# Swapping residues in an antibody against a heavy-metal-associated domain

The target is a heavy-metal-associated domain-containing protein from Promicromonospora, possibly just one domain of it. The site spans two helices, nearby loops and part of a strand.

Target sequence: MRTTELYVNTGTCEHCRRALFTELSAVPGVWRVRIDATSGLVTFRTLSPVDRTRVETAVTDAGFEVRAWR

Starting antibody Fv: VH: EVQLVESGGGLVQPGGSLRLSCAASGFTFSDYYMHWVRQAPGKGLEWVGAIGVSNGRTNYADSVKGRFTISADTSKNTAYLQMNSLRAEDTAVYYCARRDEEIDSRFFGYWGQGTLVTVSS VL: DIQMTQSPSSLSASVGDRVTITCRASQVIDKALAWYQQKPGKAPKLLIYAADELQSGVPSRFSGSGSGTDFTLTISSLQPEDFATYYCQQALGDPLTFGQGTKVEIK

Co-folded model of the target and the binder:
């Protein structure tokens, strides 16, 4: 298990952030999702390796875009 | 107040079909995944599957894949479990469940009262 | 699939007893573990999430511990209303899976 981090675009509404939380929490092997609305930092715990394509799909389906992986 | 109410349970013959409903209220339905969990009489809990209400994404337990279909109707705030090719081992109380608001994983803080499905000749 | 094995399958205890129930995962699940209480004819009720976080409205006599594969639910002083069946559930992998349950009965 490890903590994975990425940045998303910032300045979104509460409903939009809830959608992101919901979609990421539904990815198998991903849990403990945290979103810092100010910085756009998203952290989560994952089995390694994480399916980055599935994570990016969850992010874009929620109306966000991945700015960077860390 | 969050409420989940299941309905549509009953007696059905093996090979038959039944559709269960989970009526939701007190929250924004499209923000969540809705889950189905069943419990055979005198037995433990078994996750059946889930649907992402806004996007229609589904996932199913292997024991029901190909026979059960989960759907949602946002205009009625209702999730459905369509059960086809029913078997005796599908006899159970069927619950719908939702995760808590800000909890970061699929832990179910909200459950309906359940609806009984009996598959018997 | 991640299998969850509870121990014991049942126990008898008196009001005031300290009760310990264990749950083992077949592979590492970090702290992605919940405990539920279920009374006859009722839906399960979430007690503990993330292995050791107490759900709102749950009495403080309930506590959880563990990480990785081995988890424990403790009731520090059993009350009459605590006679129920308890389930653990992992939330990391699909399918979501539950332990087989531990029935706590009054002596």
């Amino acid at each position: 298990m490890r903590t994975t981090e990425l940045y998303v675009n910032t300045g979104t509404c509460e409903h939009c952030r809830r959608a992101l939380f919901t979609e990421l929490s539904a990815v198998p092997g991903v849990w403990r999702v945290r979103i810092d609305a100010t910085s756009g930092l998203v952290t989560f715990r994952t089995l390694s390796p994480v399916d980055r394509t599935r994570v990016e799909t969850a992010v874009t389906d929620a109306g966000f875009e991945v700015r960077a992986w860390r | 107040e969050v409420q989940l109410v299941e309905s549509g349970g009953g007696l059905v013959q093996p090979g038959g079909s039944l559709r269960l409903s989970c009526a939701a209220s007190g929250f924004t339905f499209s923000d969540y995944y809705m889950h189905w969990v069943r419990q055979a009489p005198g037995k433990g809990l078994e996750w059946v599957g889930a649907i992402g209400v806004s996007n229609g994404r589904t996932n199913y337990a292997d024991s029901v894949k190909g026979r059960f279909t989960i759907s949602a109707d946002t205009s009625k705030n209702t999730a459905y479990l369509q059960m086809n090719s029913l078997r005796a081992e599908d006899t159970a109380v069927y619950y719908c469940a939702r995760r808590d608001e800000e909890i970061d994983s699929r832990f179910f803080g909200y459950w309906g009262q359940g609806t009984l499905v009996t598959v018997s000749s | 699939d991640i299998q969850m094995t509870q121990s014991p399958s049942s126990l008898s205890a008196s009001v005031g007893d300290r009760v310990t129930i264990t749950c083992r995962a077949s592979q590492v699940i970090d702290k992605a573990l919940a405990w539920y209480q279920q009374k006859p004819g009722k839906a399960p009720k979430l007690l503990i999430y993330a292995a050791d976080e107490l759900q709102s409205g749950v009495p403080s006599r309930f506590s959880g511990s563990g990480s990785g594969t081995d988890f424990t639910l403790t009731i520090s002083s059993l009350q009459p209303e605590d006679f129920a069946t308890y389930y653990c559930q992992q939330a990391l992998g699909d399918p979501l899976t539950f332990g087989q349950g531990t029935k706590v009965e009054i002596k």

H: and L: mark the binder's heavy and light chains, each numbered sequentially; unprefixed residues are the target's. All structures and binding effects here are computed, not measured. Each step modifies the best design so far, called the template, and is compared with it.

## Step 1: H:N55H, H:E101L and L:K31E

Are these swaps good or bad for binding?

Prediction: Good, and this becomes the template. In CDR-L1, L:Glu31 lies against Trp31 as the lysine did, but its reversed charge adds a salt bridge to Arg32. In CDR-H2, H:His55 keeps the hydrogen bond to Glu23 and also reaches Asp61. In CDR-H3, H:Leu101 rests against Arg18 and Thr22, whereas the glutamate only grazed Arg18. Any of them could contribute.

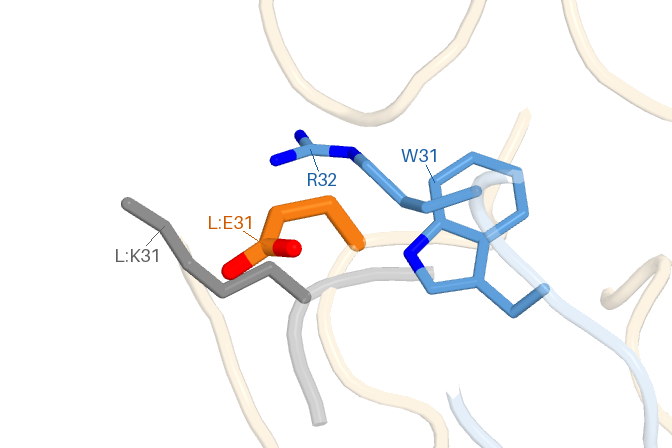
L:K31E beside Trp31 and Arg32, with the old side chain gray, the new one orange and target residues blue. The close-ups each come from a single predicted structure, whose polar contacts are dashed; the discussion ignores those that don't recur across predictions.

## Step 2: H:R57H, H:F107Y and L:A32S

How do these swaps affect affinity?

Prediction: Affinity falls sharply. H:Arg57 lies along Thr57 and forms a salt bridge with Asp61; the shorter, mostly neutral histidine offers only a hydrogen bond to Asp61. H:Phe107 and L:Ala32 both touch Trp31, and their more polar replacements largely lose it. Either patch could account for the drop.

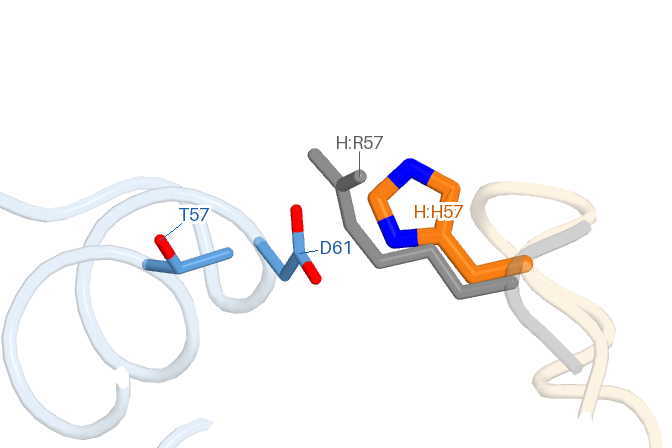
H:R57H with Thr57 and Asp61.

## Step 3: H:D104T

Does this swap improve, impair or maintain binding?

Prediction: It likely maintains binding, so the template stays. H:Asp104 in CDR-H3 contacts Phe21 and Trp31 and pairs with Arg34. Threonine gives up the salt bridge and merely brushes the surface, suggesting that this charge pair adds little.

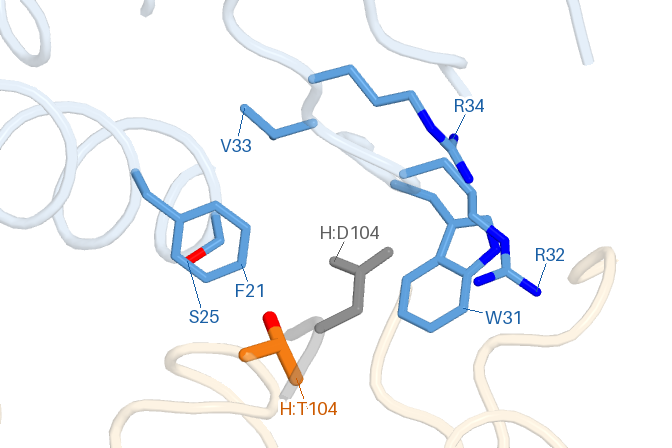
H:D104T with Phe21, Ser25, Trp31, Arg32, Val33 and Arg34.

## Step 4: H:R57T

Does this swap leave binding intact?

Prediction: No, it impairs binding. Threonine loses the Asp61 salt bridge and the contact with Thr57. With nothing else swapped, this suggests that arginine's reach and positive charge suit this acidic spot.

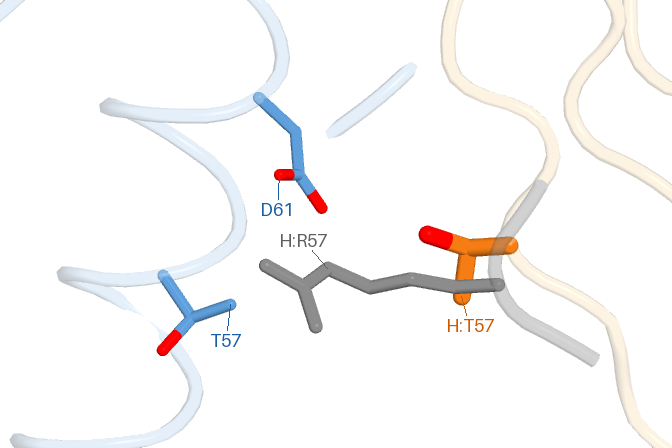
H:R57T with Thr57 and Asp61.

## Step 5: H:D104S, L:D94E and L:P95S

Does this variant retain less affinity than the template?

Prediction: No, it holds more and becomes the template. In CDR-L3, the longer L:Glu94 keeps the Pro28 contact and gains a salt bridge to Arg54. H:Ser104 drops the Arg34 bridge, while neighboring H:Ser105 and H:Arg106 settle against Ser25 and Ala26. Neither proline nor serine at L:95 makes a lasting contact. The new charge pair may help, but its effect is not isolated.

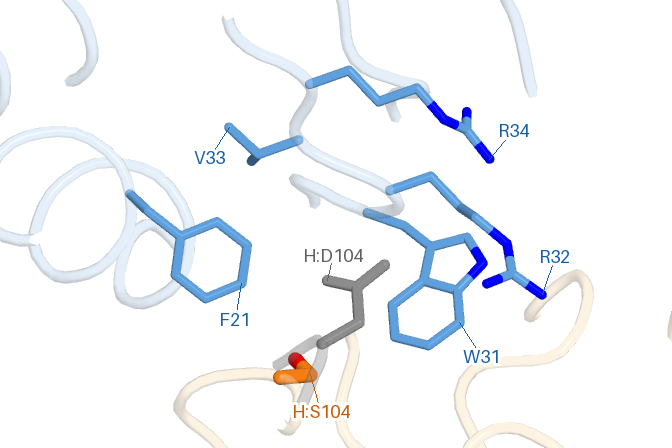
H:D104S with Phe21, Trp31, Arg32, Val33 and Arg34.

## Step 6: H:Y33N

Is this swap good or bad for binding?

Prediction: Bad. H:Tyr33 in CDR-H1 covers Thr22, Glu23 and Ala26 and hydrogen-bonds to Glu23. Asparagine only skims them. This helix face appears to suit a broad ring with a polar tip.

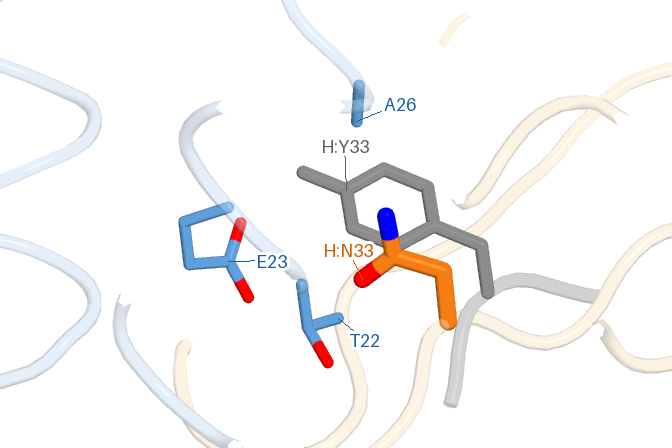
H:Y33N with Thr22, Glu23 and Ala26.

## Step 7: L:D30T

What does this swap do to affinity?

Prediction: It has no discernible effect and is not kept. L:Asp30 in CDR-L1 touches Met1 and Trp31 and pairs with Arg45. Threonine trades all this for contact with Leu47, so the salt bridge seems replaceable.

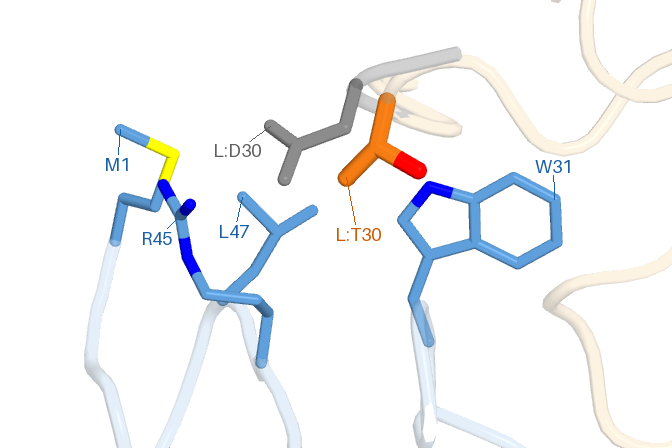
L:D30T with Met1, Trp31, Arg45 and Leu47.

## Step 8: H:R106N, L:A50S and L:L92V

Is binding improved, impaired or maintained?

Prediction: It is likely impaired. H:Asn106 loses the arginine's contacts with Ala26 and Pro28, and L:Ser50 in CDR-L2 scarcely meets Trp31, which the alanine touches. L:Val92 keeps the backbone hydrogen bond to Gly29 and the Leu47 contact, but exchanges Met1 for Trp31. Looser packing is a plausible shared cause.

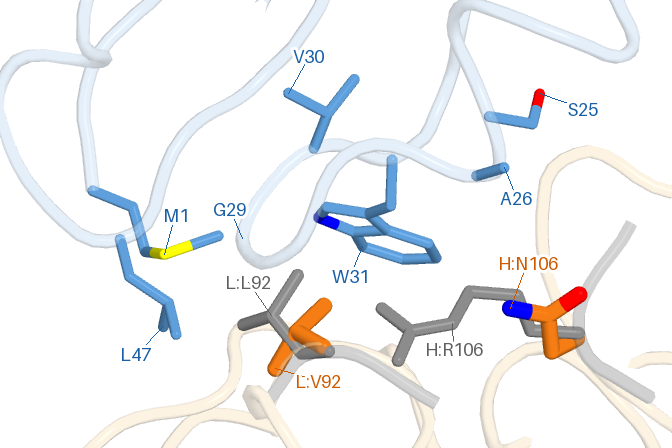
L:L92V and H:R106N with Met1, Ser25, Ala26, Gly29, Val30, Trp31 and Leu47.

## Step 9: L:D30A, L:G93W and L:E94Q

Do these swaps leave binding intact?

Prediction: No, they impair it severely. L:Ala30 keeps only Met1, and neutral L:Gln94 stays against Pro28 without the Arg54 salt bridge. L:Trp93 adds contacts with Gly29 and Leu47, where glycine just grazes Pro28. Since step 7 tolerates losing the Arg45 bridge, suspicion falls more on the CDR-L3 swaps.

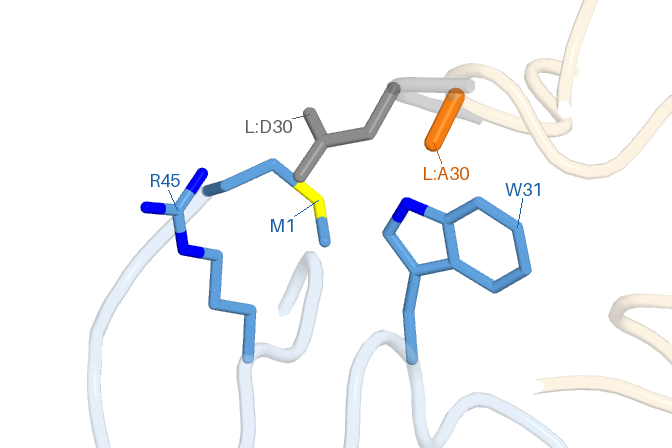
L:D30A with Met1, Trp31 and Arg45.

## Step 10: H:H55R, L:D30Q and L:E94D

Does this variant hold less affinity than the template?

Prediction: Yes, far less. H:Arg55 gives up the hydrogen bond to Glu23 for one to the backbone of Asp61. L:Gln30 leaves Met1, Trp31 and Arg45 for Leu47. L:Asp94 still pairs with Arg54 but loses Pro28. Nearby, H:Arg57 leaves Thr57 and H:Arg106 leaves Ala26, hinting at a wider shift that no single swap can be blamed for.

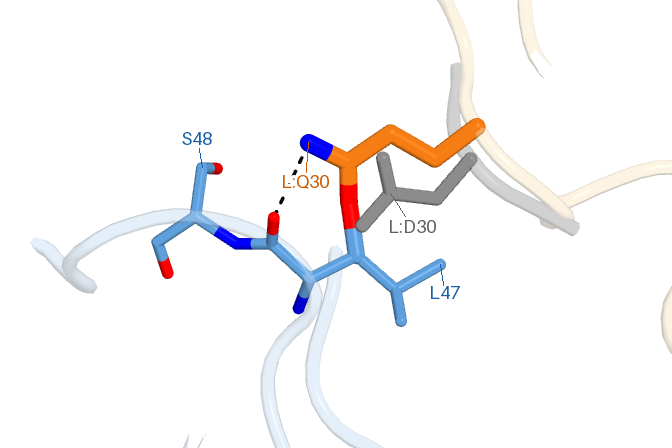
L:D30Q with Leu47 and Ser48, the old binder overlaid on the new pose.

## Step 11: H:H55R, L:E31M and L:L92Y

Is this combination good or bad for binding?

Prediction: Very bad. H:Arg55 now forms a salt bridge with Asp61 but again abandons Glu23. Nonpolar L:Met31 touches Met1 and Trp31, losing the Trp31 hydrogen bond and the Arg32 bridge. Bulkier L:Tyr92 still touches Gly29 but loses the backbone hydrogen bond, along with Met1 and Leu47. The new charge pair apparently cannot offset these losses.

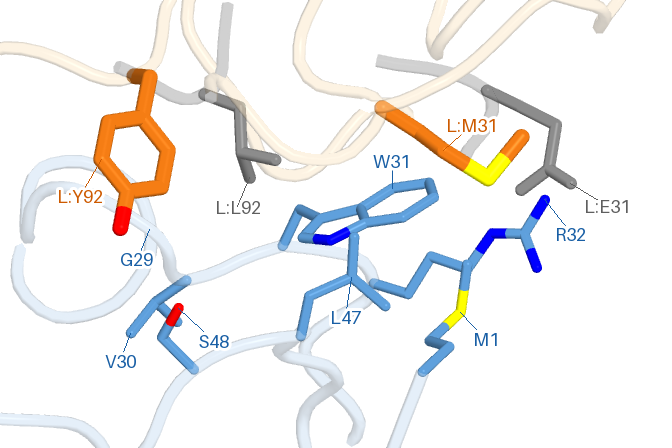
L:L92Y and L:E31M with Met1, Gly29, Val30, Trp31, Arg32, Leu47 and Ser48.

## Step 12: H:Y33N, H:R99L and L:E31M

How does affinity respond to these swaps?

Prediction: It decreases greatly. H:Asn33 keeps only Thr22, and L:Met31 stays against Trp31 without the glutamate's polar bonds. In CDR-H3, H:Leu99 loses the arginine's hydrogen bond to Thr22. H:Y33N is unfavorable alone, and the other swaps probably add to the cost, in unknown shares.

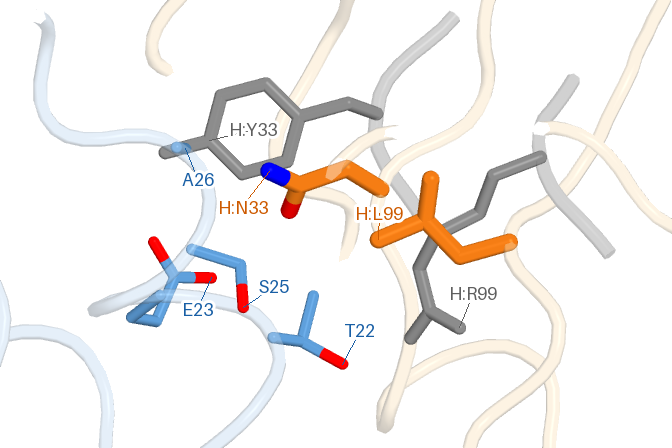
H:Y33N and H:R99L with Thr22, Glu23, Ser25 and Ala26.

## Step 13: H:S105G, L:E31I and L:E94W

Do these swaps improve, impair or maintain binding?

Prediction: They likely impair it badly. The modelled placement is too uncertain to read new contacts from. The swaps remove the serine that meets Ser25 and the glutamates that pair with Arg32 and Arg54. Hydrophobic replacements cannot balance those charges, which may explain the result.

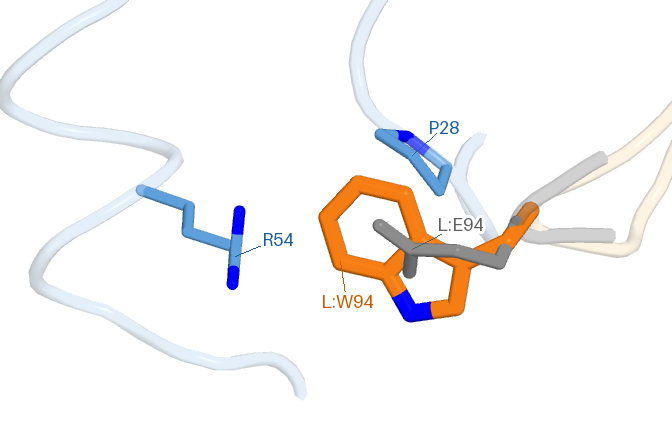
L:E94W with Pro28 and Arg54.

## Step 14: H:R99T

Does binding come through this swap intact?

Prediction: Yes, and it improves, making this the template. Threonine loses the hydrogen bond to Thr22 and makes no stable contact of its own, so its contacts do not explain the gain. H:Arg106 acquires a hydrogen bond to the backbone of Ala26, perhaps because CDR-H3 settles differently.

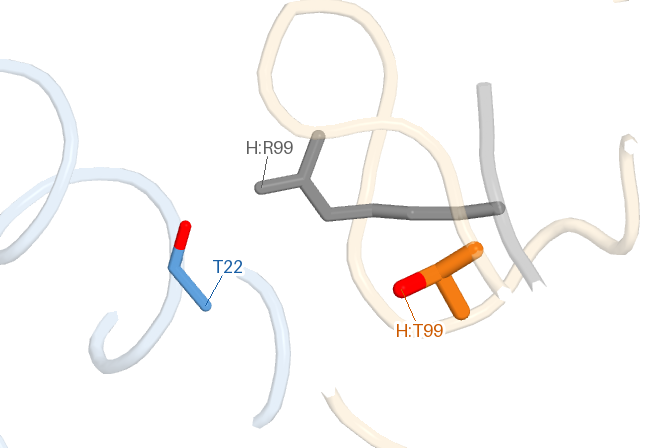
H:R99T with Thr22.

## Step 15: L:G93P

Is less affinity retained than in the template?

Prediction: Yes, much less. Like glycine, proline hardly touches the target, and the only contact lost is between H:Arg106 and Pro28, which seems too little to explain the drop. CDR-L3 may need glycine's small size or backbone freedom, a reading that also fits the tryptophan in step 9.

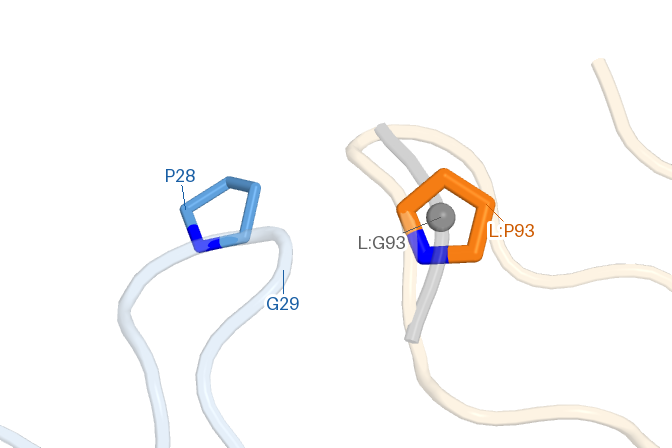
L:G93P with Pro28 and Gly29.

## The resulting design

The best design comes from step 14 and carries H:N55H, H:R99T, H:E101L, H:D104S, L:K31E, L:D94E and L:P95S. It is predicted to bind far better than the starting antibody, with a confidently modelled interface.

Final sequence: VH: EVQLVESGGGLVQPGGSLRLSCAASGFTFSDYYMHWVRQAPGKGLEWVGAIGVSHGRTNYADSVKGRFTISADTSKNTAYLQMNSLRAEDTAVYYCARTDLEISSRFFGYWGQGTLVTVSS VL: DIQMTQSPSSLSASVGDRVTITCRASQVIDEALAWYQQKPGKAPKLLIYAADELQSGVPSRFSGSGSGTDFTLTISSLQPEDFATYYCQQALGESLTFGQGTKVEIK

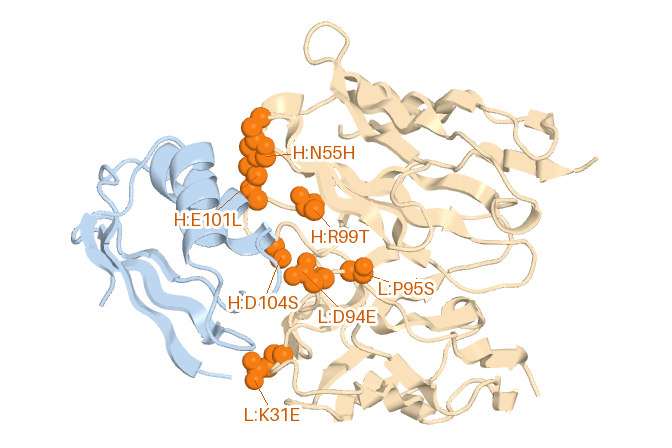
The whole final complex, with the target pale blue, the binder pale orange and side chains that differ from the start as orange spheres.

## What this target wants

Along the helices, the predictions favor tyrosine at H:33, covering Thr22, Glu23 and Ala26, and a long positive side chain at H:57, reaching Asp61. Beside L:92, which hydrogen-bonds through its backbone to Gly29, they favor glycine at L:93. Single swaps support each of these choices, as well as threonine over arginine at H:99.

Combined swaps give weaker evidence for glutamates at L:31 and L:94 facing Arg32 and Arg54, histidine at H:55 bonding to Glu23, leucines at H:101 and L:92, and arginine at H:106 across Ala26 and Pro28. They also favor nonpolar H:Phe107, L:Ala32 and L:Ala50 around Trp31.

The predictions argue against shortening H:33 or H:57 and against proline at L:93. Less certainly, they disfavor arginine at H:55, hydrophobic replacements for those glutamates and added hydroxyls around Trp31. Not every salt bridge appears to matter: those to Arg34 and Arg45 can each be given up with little change in predicted binding.